User: What surface of its target, a bacterial cold-shock protein, does this minibinder cover?

Target: MPAGTVKWFNDAKGYGFISQEGGDDVFVHFSAIQSDGFKSLQEGESVDFEIQQGPKGLQAANVVKTGGSSPSPSADSDLGDDSGESEEE

Starting binder: SPAIERRQRRELREGRRLARRKLRERVGEDLEDEEAVINQQIKYFEFITQTPEIAREMRKDGVTNQEIIDDLVDMGAKEVRRRRARRAAQQ

The predicted pose of the binder on its target:
């Protein structure tokens, strides 16, 4: 199964590109990401995927995160501290 | 079809012009890296907008050609800045 590194991914629009060794960059649409949660990727994240070769280029399928990514720092990615502070009073 | 090819060529020319202008607005004129970055941006733009299956998905997602150019320019600006930092560190 091909492995690569996320070159770039736009979470809001749900698409990006994966770099691979010895080949062209591979387009990835969010629907190809195998994830129970958010279907997004981070720049620099390691992934495994299948390549679908079309007439104009390569697309990724069955994209799986492999845990080689640099995680976001917890301190600046703690999204629950303000949203968990919503006033229920 | 010749009409589709003419439209596609026009879209690439317009996309390249826009991408170059926006890149210069973000990072200034940098002739050493500009053409390489623009060429890569236009290859991505051509693939995304002229591959029927992908173009259909982008339309279903509500993503316009201009929005695609904006994303590619953001990536390109980061690449130009990265290359500038590398050159500055070597001086």
């Amino acid at each position: 199964m091909p492995a690569g590194t996320v070159k770039w991914f736009n979470d809001a629009k749900g698409y990006g590109f994966i770099s691979q060794e010895g080949g062209d960059d591979v387009f990835v649409h969010f629907s190809a990401i195998q994830s129970d949660g958010f279907k997004s990727l981070q720049e620099g994240e390691s992934v495994d995927f299948e390549i679908q070769q079309g007439p104009k280029g390569l697309q990724a399928a069955n994209v799986v995160k492999t845990g080689g990514s640099s995680p976001s720092p917890s301190a600046d990615s703690d999204l629950g501290d303000d949203s968990g502070e919503s006033e229920e009073e | 079809s010749p009409a589709i090819e003419r439209r596609q060529r026009r879209e690439l020319r317009e996309g390249r012009r826009l991408a170059r202008r926006k890149l210069r607005e973000r990072v200034g004129e940098d002739l050493e890296d500009e053409e390489a970055v623009i060429n890569q941006q236009i290859k991505y733009f051509e693939f995304i907008t002229q591959t029927p299956e992908i173009a259909r998905e982008m339309r279903k997602d509500g993503v316009t050609n201009q929005e695609i150019i904006d994303d590619l320019v953001d990536m390109g600006a980061k690449e130009v800045r990265r290359r500038r930092a590398r050159r500055a560190a070597q001086q």

Expert: It covers a face of strands bearing the aromatic Trp8, Tyr15, Phe17 and Phe27, bordered by Lys13, Asp25, His29 and Lys56. All structures and outcomes here are computed, and none is backed by experiment.

Each trial is compared with the parent sequence, the best design so far. Replaced residues are the binder's, and those they touch are the target's.

User: The first trial puts arginine in place of Tyr44 and tyrosine in place of Asp61. Tyr44 packs against Phe17 and hydrogen-bonds to Lys7 and Asp25; Asp61 hydrogen-bonds to His29. Favourable or unfavourable?

Expert: Neither; the prediction looks neutral, so the parent stays. Arg44 forms a salt bridge with Asp25 but sits near the positive Lys7. Tyr61 trades its hydrogen bond for packing against His29 and Phe30. Gains and losses may cancel.

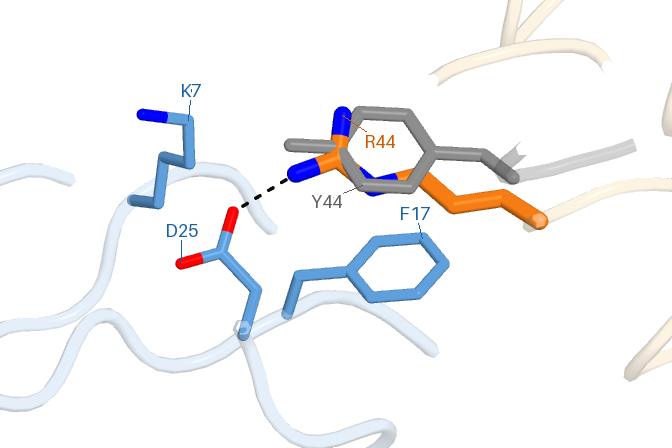
Arginine in place of Tyr44 beside Lys7, Phe17 and Asp25, with the old side chain gray, the new orange and target residues blue. These views use one predicted model apiece and draw its polar contacts as dashes; some don't hold up in repeat predictions, and the text doesn't count them.

User: Does binding strengthen with methionine in place of Gln40, which has no stable contact, and leucine in place of Ile54, which packs against Phe27 and Gln59?

Expert: No, predicted binding gets weaker. Met40 finds no partner and Leu54 loses Gln59, though either replacement could be responsible.

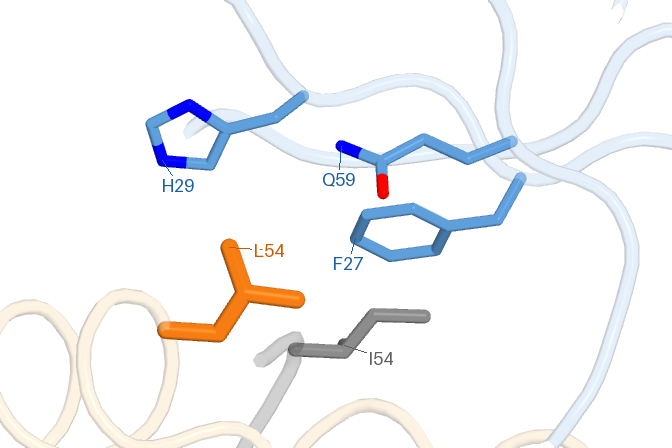
Leucine in place of Ile54, with Phe27, His29 and Gln59.

User: Ile48 rests on Tyr15, Phe17 and Phe27. Asp71 packs against Trp8, hydrogen-bonds to Asn10 and Tyr15, and pairs with Lys13. How would you classify valine in place of Ile48 with lysine in place of Asp71?

Expert: Strongly affinity-reducing in the prediction, with no reliable pose. Lys71 would plausibly repel Lys13, while valine offers the rings less surface.

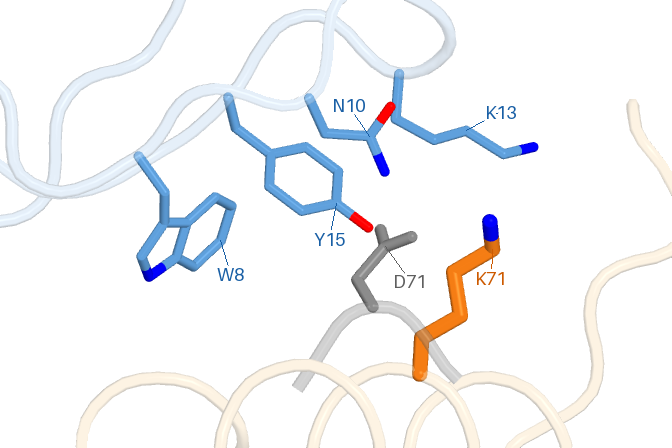
Lysine in place of Asp71, with Trp8, Asn10, Lys13 and Tyr15.

User: What does valine in place of Ile48 do to affinity alongside phenylalanine in place of Tyr44, the partner of Lys7 and Asp25?

Expert: The pair lowers predicted affinity. Phe44 lacks the hydrogen-bonding hydroxyl, and Val48 reaches only Phe27. A pose survives, suggesting that Lys71 drove much of the previous collapse.

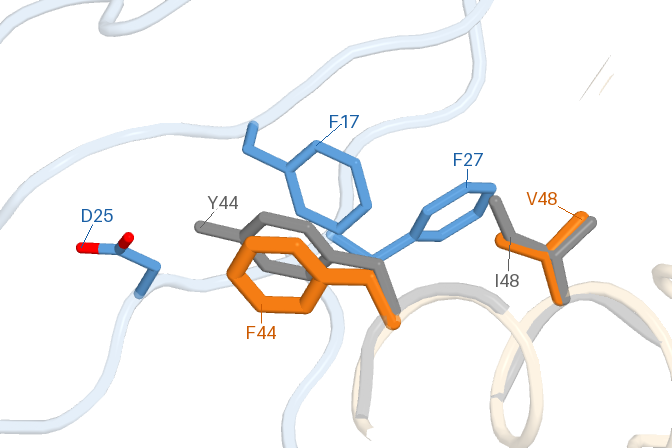
Phenylalanine in place of Tyr44 and valine in place of Ile48 near Phe17, Asp25 and Phe27, with the old binder overlaid on the new pose.

User: Which way is binding pushed by lysine in place of that same Tyr44, plus methionine in place of Glu79, which has no lasting contact?

Expert: Upward in the prediction, and this becomes the parent sequence. Lys44 packs against Phe17 and forms a salt bridge with Asp25, Met79 grazes Lys7, and the binder's Lys78 pairs with the target's Glu43. Charge pairing may help, but Arg44 made the same bridge without a net gain.

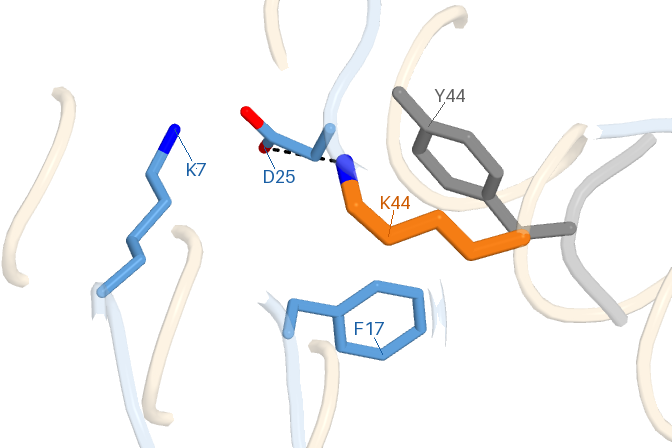
Lysine in place of Tyr44, with Lys7, Phe17 and Asp25.

User: Thr51 brushes Lys56, and Glu57 brushes His29. True or false: aspartate in place of Thr51 with glutamine in place of Glu57 favors binding.

Expert: True, as modelled, and both carry forward. The pose shifts, Asp51 packs against Pro55 and Lys56, and Gln57 lightly touches Phe27, His29 and Gln59. An acid probably suits this lysine-bearing loop.

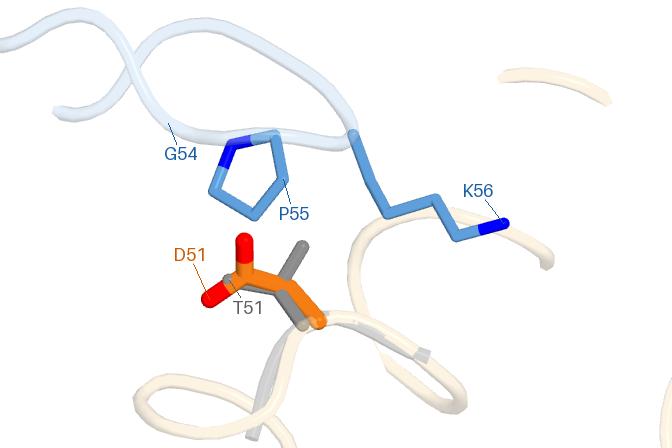
Aspartate in place of Thr51 beside Gly54, Pro55 and Lys56, with the old binder overlaid on the new pose.

User: Phe47 lies against Phe27 and Lys56 through Leu58, while Asp71 bonds to Asn10 and Tyr15. Is glutamine in place of Phe47 with histidine in place of Asp71 favourable?

Expert: It is predicted to be very unfavourable, leaving no dependable pose. Losing both a hydrophobic side chain and a well-connected acid is the likely cause.

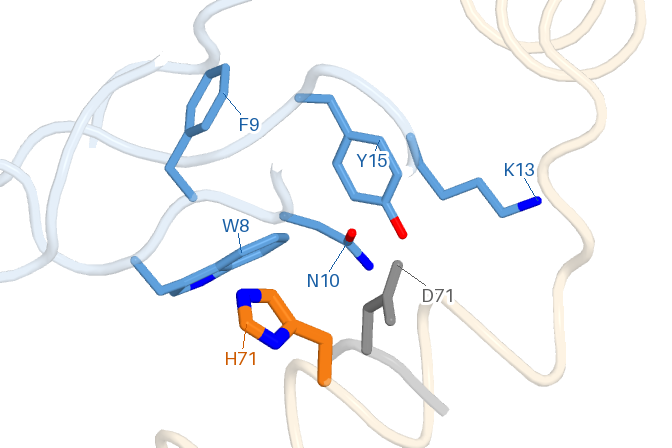
Histidine in place of Asp71, with Trp8, Asn10, Lys13 and Tyr15.

User: Ile54 sits on Phe27 and Gln59; Gln57 skims those and His29. Does leucine in place of Ile54 with lysine in place of Gln57 tighten the hold?

Expert: No, predicted binding stays roughly level, and the parent is kept. Leu54 retains both partners this time, and Lys57 packs against His29 and hydrogen-bonds to Gln59. The binder's Asp51 loses its loop contacts, perhaps offsetting that.

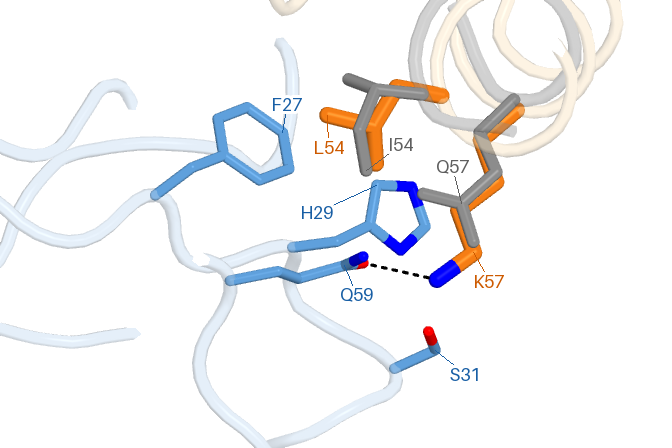
Leucine in place of Ile54 and lysine in place of Gln57, with Phe27, His29 and Gln59.

User: Classify phenylalanine in place of Gln50, which grazes Lys56, with serine in place of Asp71, which touches Trp8, Asn10 and Tyr15.

Expert: Sharply affinity-reducing, by prediction. Phe50 still only grazes Lys56, and the binder's Glu46 loses its salt bridge there. Ser71 keeps both hydrogen bonds but stops packing against Tyr15, so aspartate's size and charge may matter too.

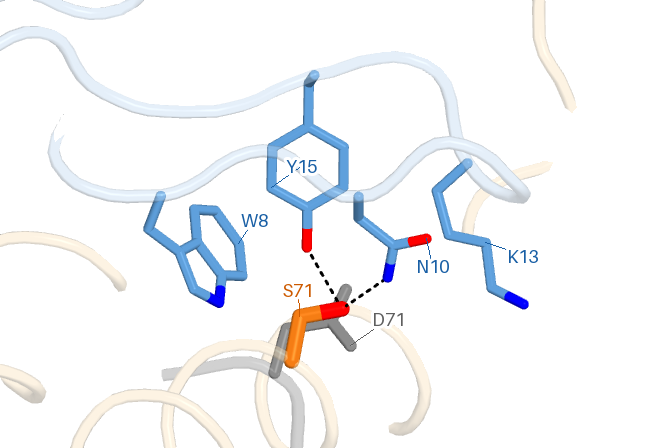
Serine in place of Asp71, with Trp8, Asn10, Lys13 and Tyr15.

User: Lys44 pairs with Asp25; Arg82 pairs with Glu43 and touches Ala75. What do tyrosine in place of Lys44 and glycine in place of Arg82 do to affinity?

Expert: They lower computed affinity. The pose shifts, Tyr44 hydrogen-bonds to Asp25, and Gly82 touches nothing consistently. Both salt bridges are gone, and glycine may loosen the helix.

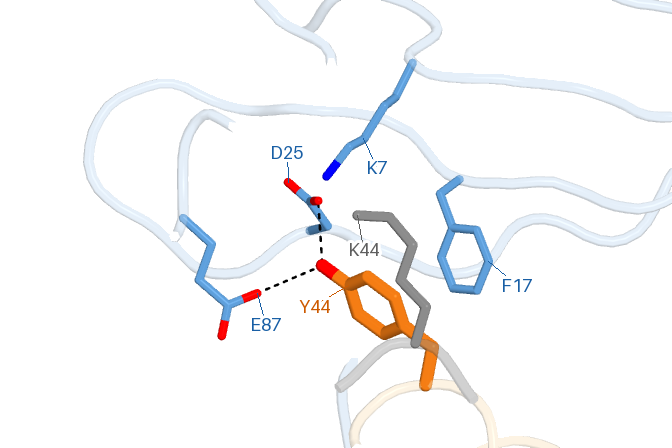
Tyrosine in place of Lys44, with Lys7, Phe17 and Asp25.

User: Gln50 brushes Lys56, and Asp61 hydrogen-bonds to His29. Where does binding go with aspartate in place of Gln50 and glutamine in place of Asp61?

Expert: Downward, in the model. Asp50 packs against Lys56, but the binder's Glu46 loses its bridge to it, and Gln61 leaves His29 for Phe30. These lost polar contacts may outweigh the new packing.

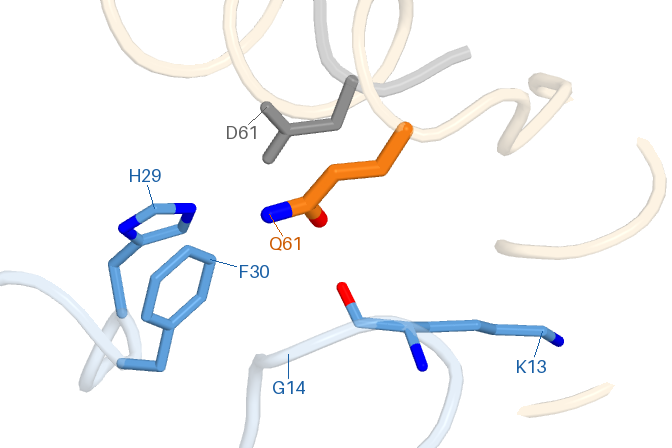
Glutamine in place of Asp61, with Lys13, His29 and Phe30.

User: Ile48 meets Tyr15, Phe17 and Phe27, and Arg83 skims Leu79. True or false: tyrosine in place of Ile48 with histidine in place of Arg83 favors binding.

Expert: False; it is predicted to disfavor binding heavily, and no trustworthy pose emerges. Tyrosine may be too bulky among those rings, though His83 could contribute.

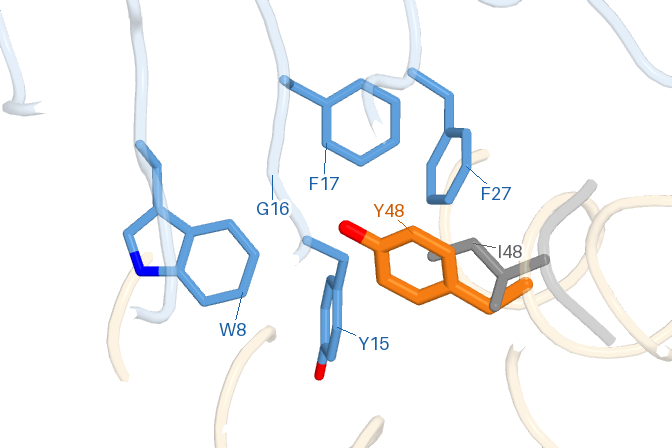
Tyrosine in place of Ile48, with Trp8, Tyr15, Phe17 and Phe27.

User: Gln40 lightly touches Lys7 and Leu79, and Arg83 just reaches Leu79. Is glycine in place of Gln40 with glutamate in place of Arg83 favourable?

Expert: Unfavourable, as computed. Neither new residue holds a contact, and the pose shifts. Glycine may weaken its helix, and glutamate may be repelled by the target's acidic tail.

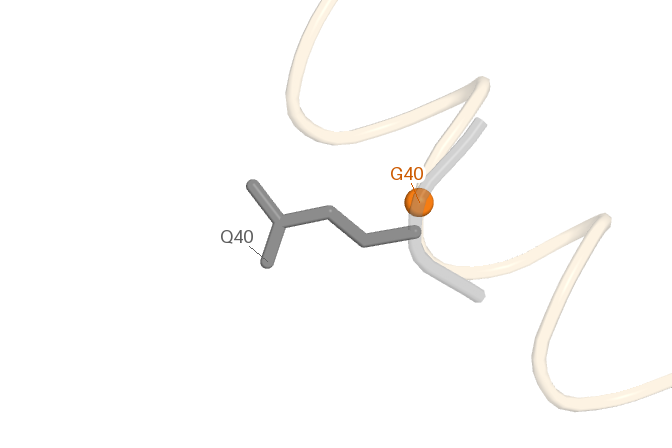
Glycine in place of Gln40, with the old binder overlaid on the new pose and no target residue close enough to draw.

User: Does the hold strengthen with tyrosine in place of Gln40, beside Lys7 and Leu79, and lysine in place of Ile68, which grazes Tyr15?

Expert: No, predicted binding gets much weaker. Tyr40 gains a hydrogen bond to Asp25 and packs against Leu79, while Lys68 still grazes Tyr15, so contacts don't explain the drop. Lys68 might disturb the binder's own packing.

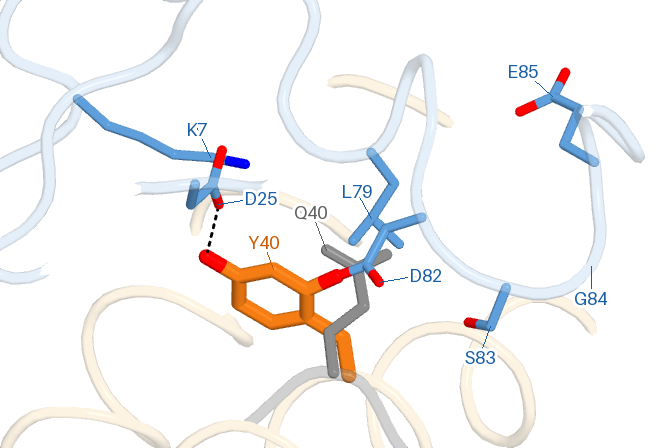
Tyrosine in place of Gln40, with Lys7, Asp25 and Leu79.

User: Phe47 covers Phe27 and Lys56 through Leu58, and Met79 brushes Lys7. Classify leucine in place of Phe47 with tyrosine in place of Met79.

Expert: Affinity-enhancing in the prediction, making this the parent sequence. Leu47 packs against Phe17, Lys56 and Gly57, and Tyr79 lies along the target's Asp78, Leu79 and Gly80. The binder's Asp51 also hydrogen-bonds to the Lys56 backbone, and its Pro52 meets Pro55. A closer loop fit and added tail contact may both help.

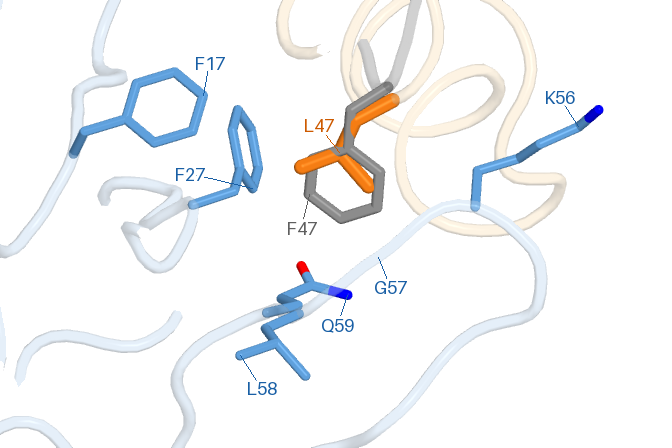
Leucine in place of Phe47, with Phe17, Phe27, Lys56 and Gly57.

User: Gln57 packs against His29, and Asp61 hydrogen-bonds to it. What do histidine in place of Gln57 and tryptophan in place of Asp61 do to affinity?

Expert: They greatly lower predicted affinity, and no credible pose remains. Two rings may crowd His29, and tryptophan cannot accept a hydrogen bond as aspartate does.

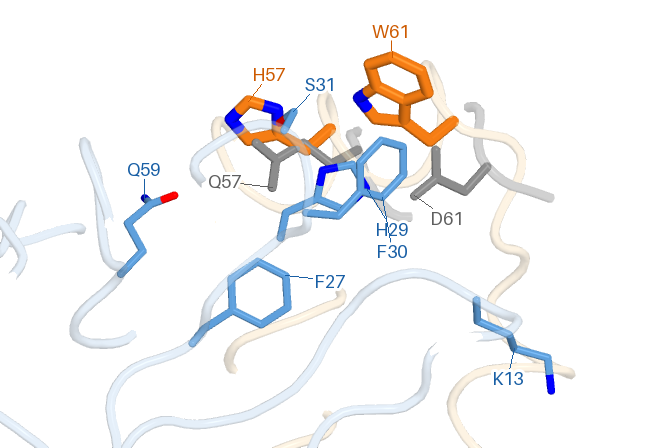
Tryptophan in place of Asp61 and histidine in place of Gln57, with Phe27, His29 and Phe30.

User: Gln40 now has no stable partner, while Tyr79 rests on Asp78 through Gly80. Which way do arginine in place of Gln40 and glutamate in place of Tyr79 push binding?

Expert: Steeply downward, by prediction. Arg40 finds no partner, and Glu79 only brushes Lys7. Losing the ring and putting an acid near the acidic tail probably hurts.

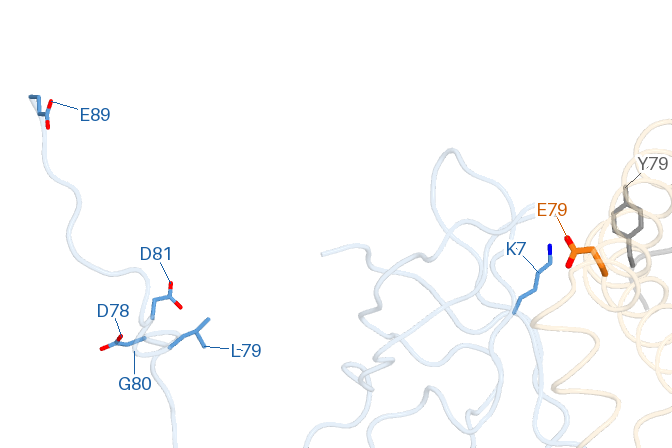
Glutamate in place of Tyr79, with Lys7, Asp78, Leu79, Gly80 and Asp81.

User: Pro52 packs against Pro55, and Arg83 has no lasting contact. True or false: serine in place of Pro52 with aspartate in place of Arg83 favors binding.

Expert: False; predicted binding suffers greatly. Neither new residue holds the target, the pose shifts, and the binder's Asp51 lets go of Pro55 and Lys56. Proline's rigidity may position that aspartate, though the charge reversal could also matter.

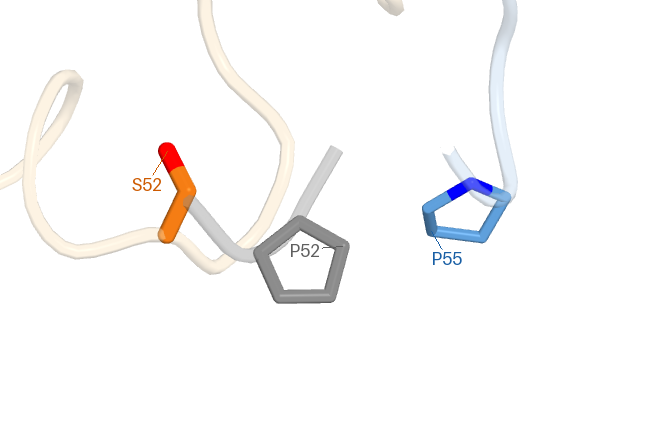
Serine in place of Pro52, with Pro55.

User: Asp51 grips Pro55 and Lys56, and Arg86 grazes Asp81. Is lysine in place of Asp51 with phenylalanine in place of Arg86 favourable?

Expert: Very unfavourable, as modelled. Lys51 still touches Lys56 but loses Pro55 and the backbone hydrogen bond, and Phe86 has no partner. The binder's Glu46 and Leu47 also lose Lys56, plausibly because like charges push the loop away.

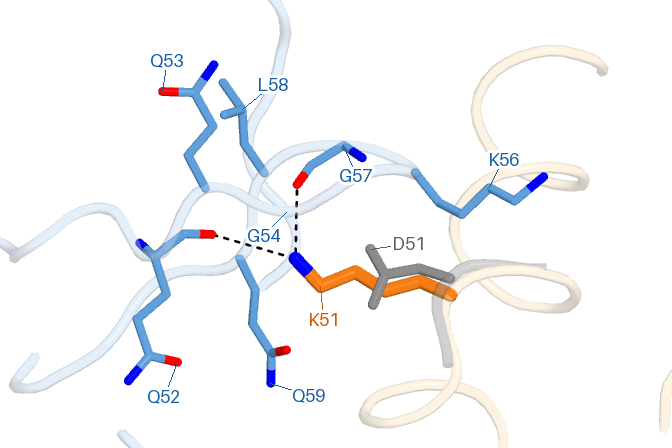
Lysine in place of Asp51, with Gly54, Lys56 and Gly57.

User: Which design is best overall, and what does this target want?

Expert: The best carries Lys44, Leu47, Asp51, Gln57 and Tyr79. Its interface is confidently modelled, and its predicted binding is far better than the starting design's.

Final binder: SPAIERRQRRELREGRRLARRKLRERVGEDLEDEEAVINQQIKKFELITQDPEIARQMRKDGVTNQEIIDDLVDMGAKYVRRRRARRAAQQ

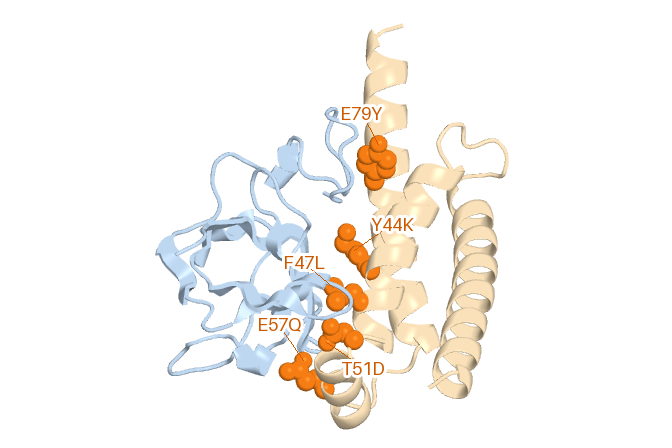
The whole final complex, with the target pale blue, the binder pale orange and side chains that differ from the start as orange spheres.

Because replacements come in pairs, individual preferences are inferences. The predictions favor hydrophobic binder side chains over the target's aromatic face: leucine at 47, isoleucine at 48 and 54, and methionine at 58 and 75. Around them, they favor Asp71 facing the target's Asn10, Lys13 and Tyr15, Lys44 facing Asp25, and Gln57 and Asp61 facing His29. The binder's Glu46, Asp51 and Pro52 hold the target's Pro55 and Lys56 loop, and its Tyr79 rests on the tail.

They disfavor shrinking or enlarging the binder's Ile48, replacing its Asp71, putting lysine at 51 or 68, placing rings at both 57 and 61, and adding acids at 79 or 83 near the target's acidic tail.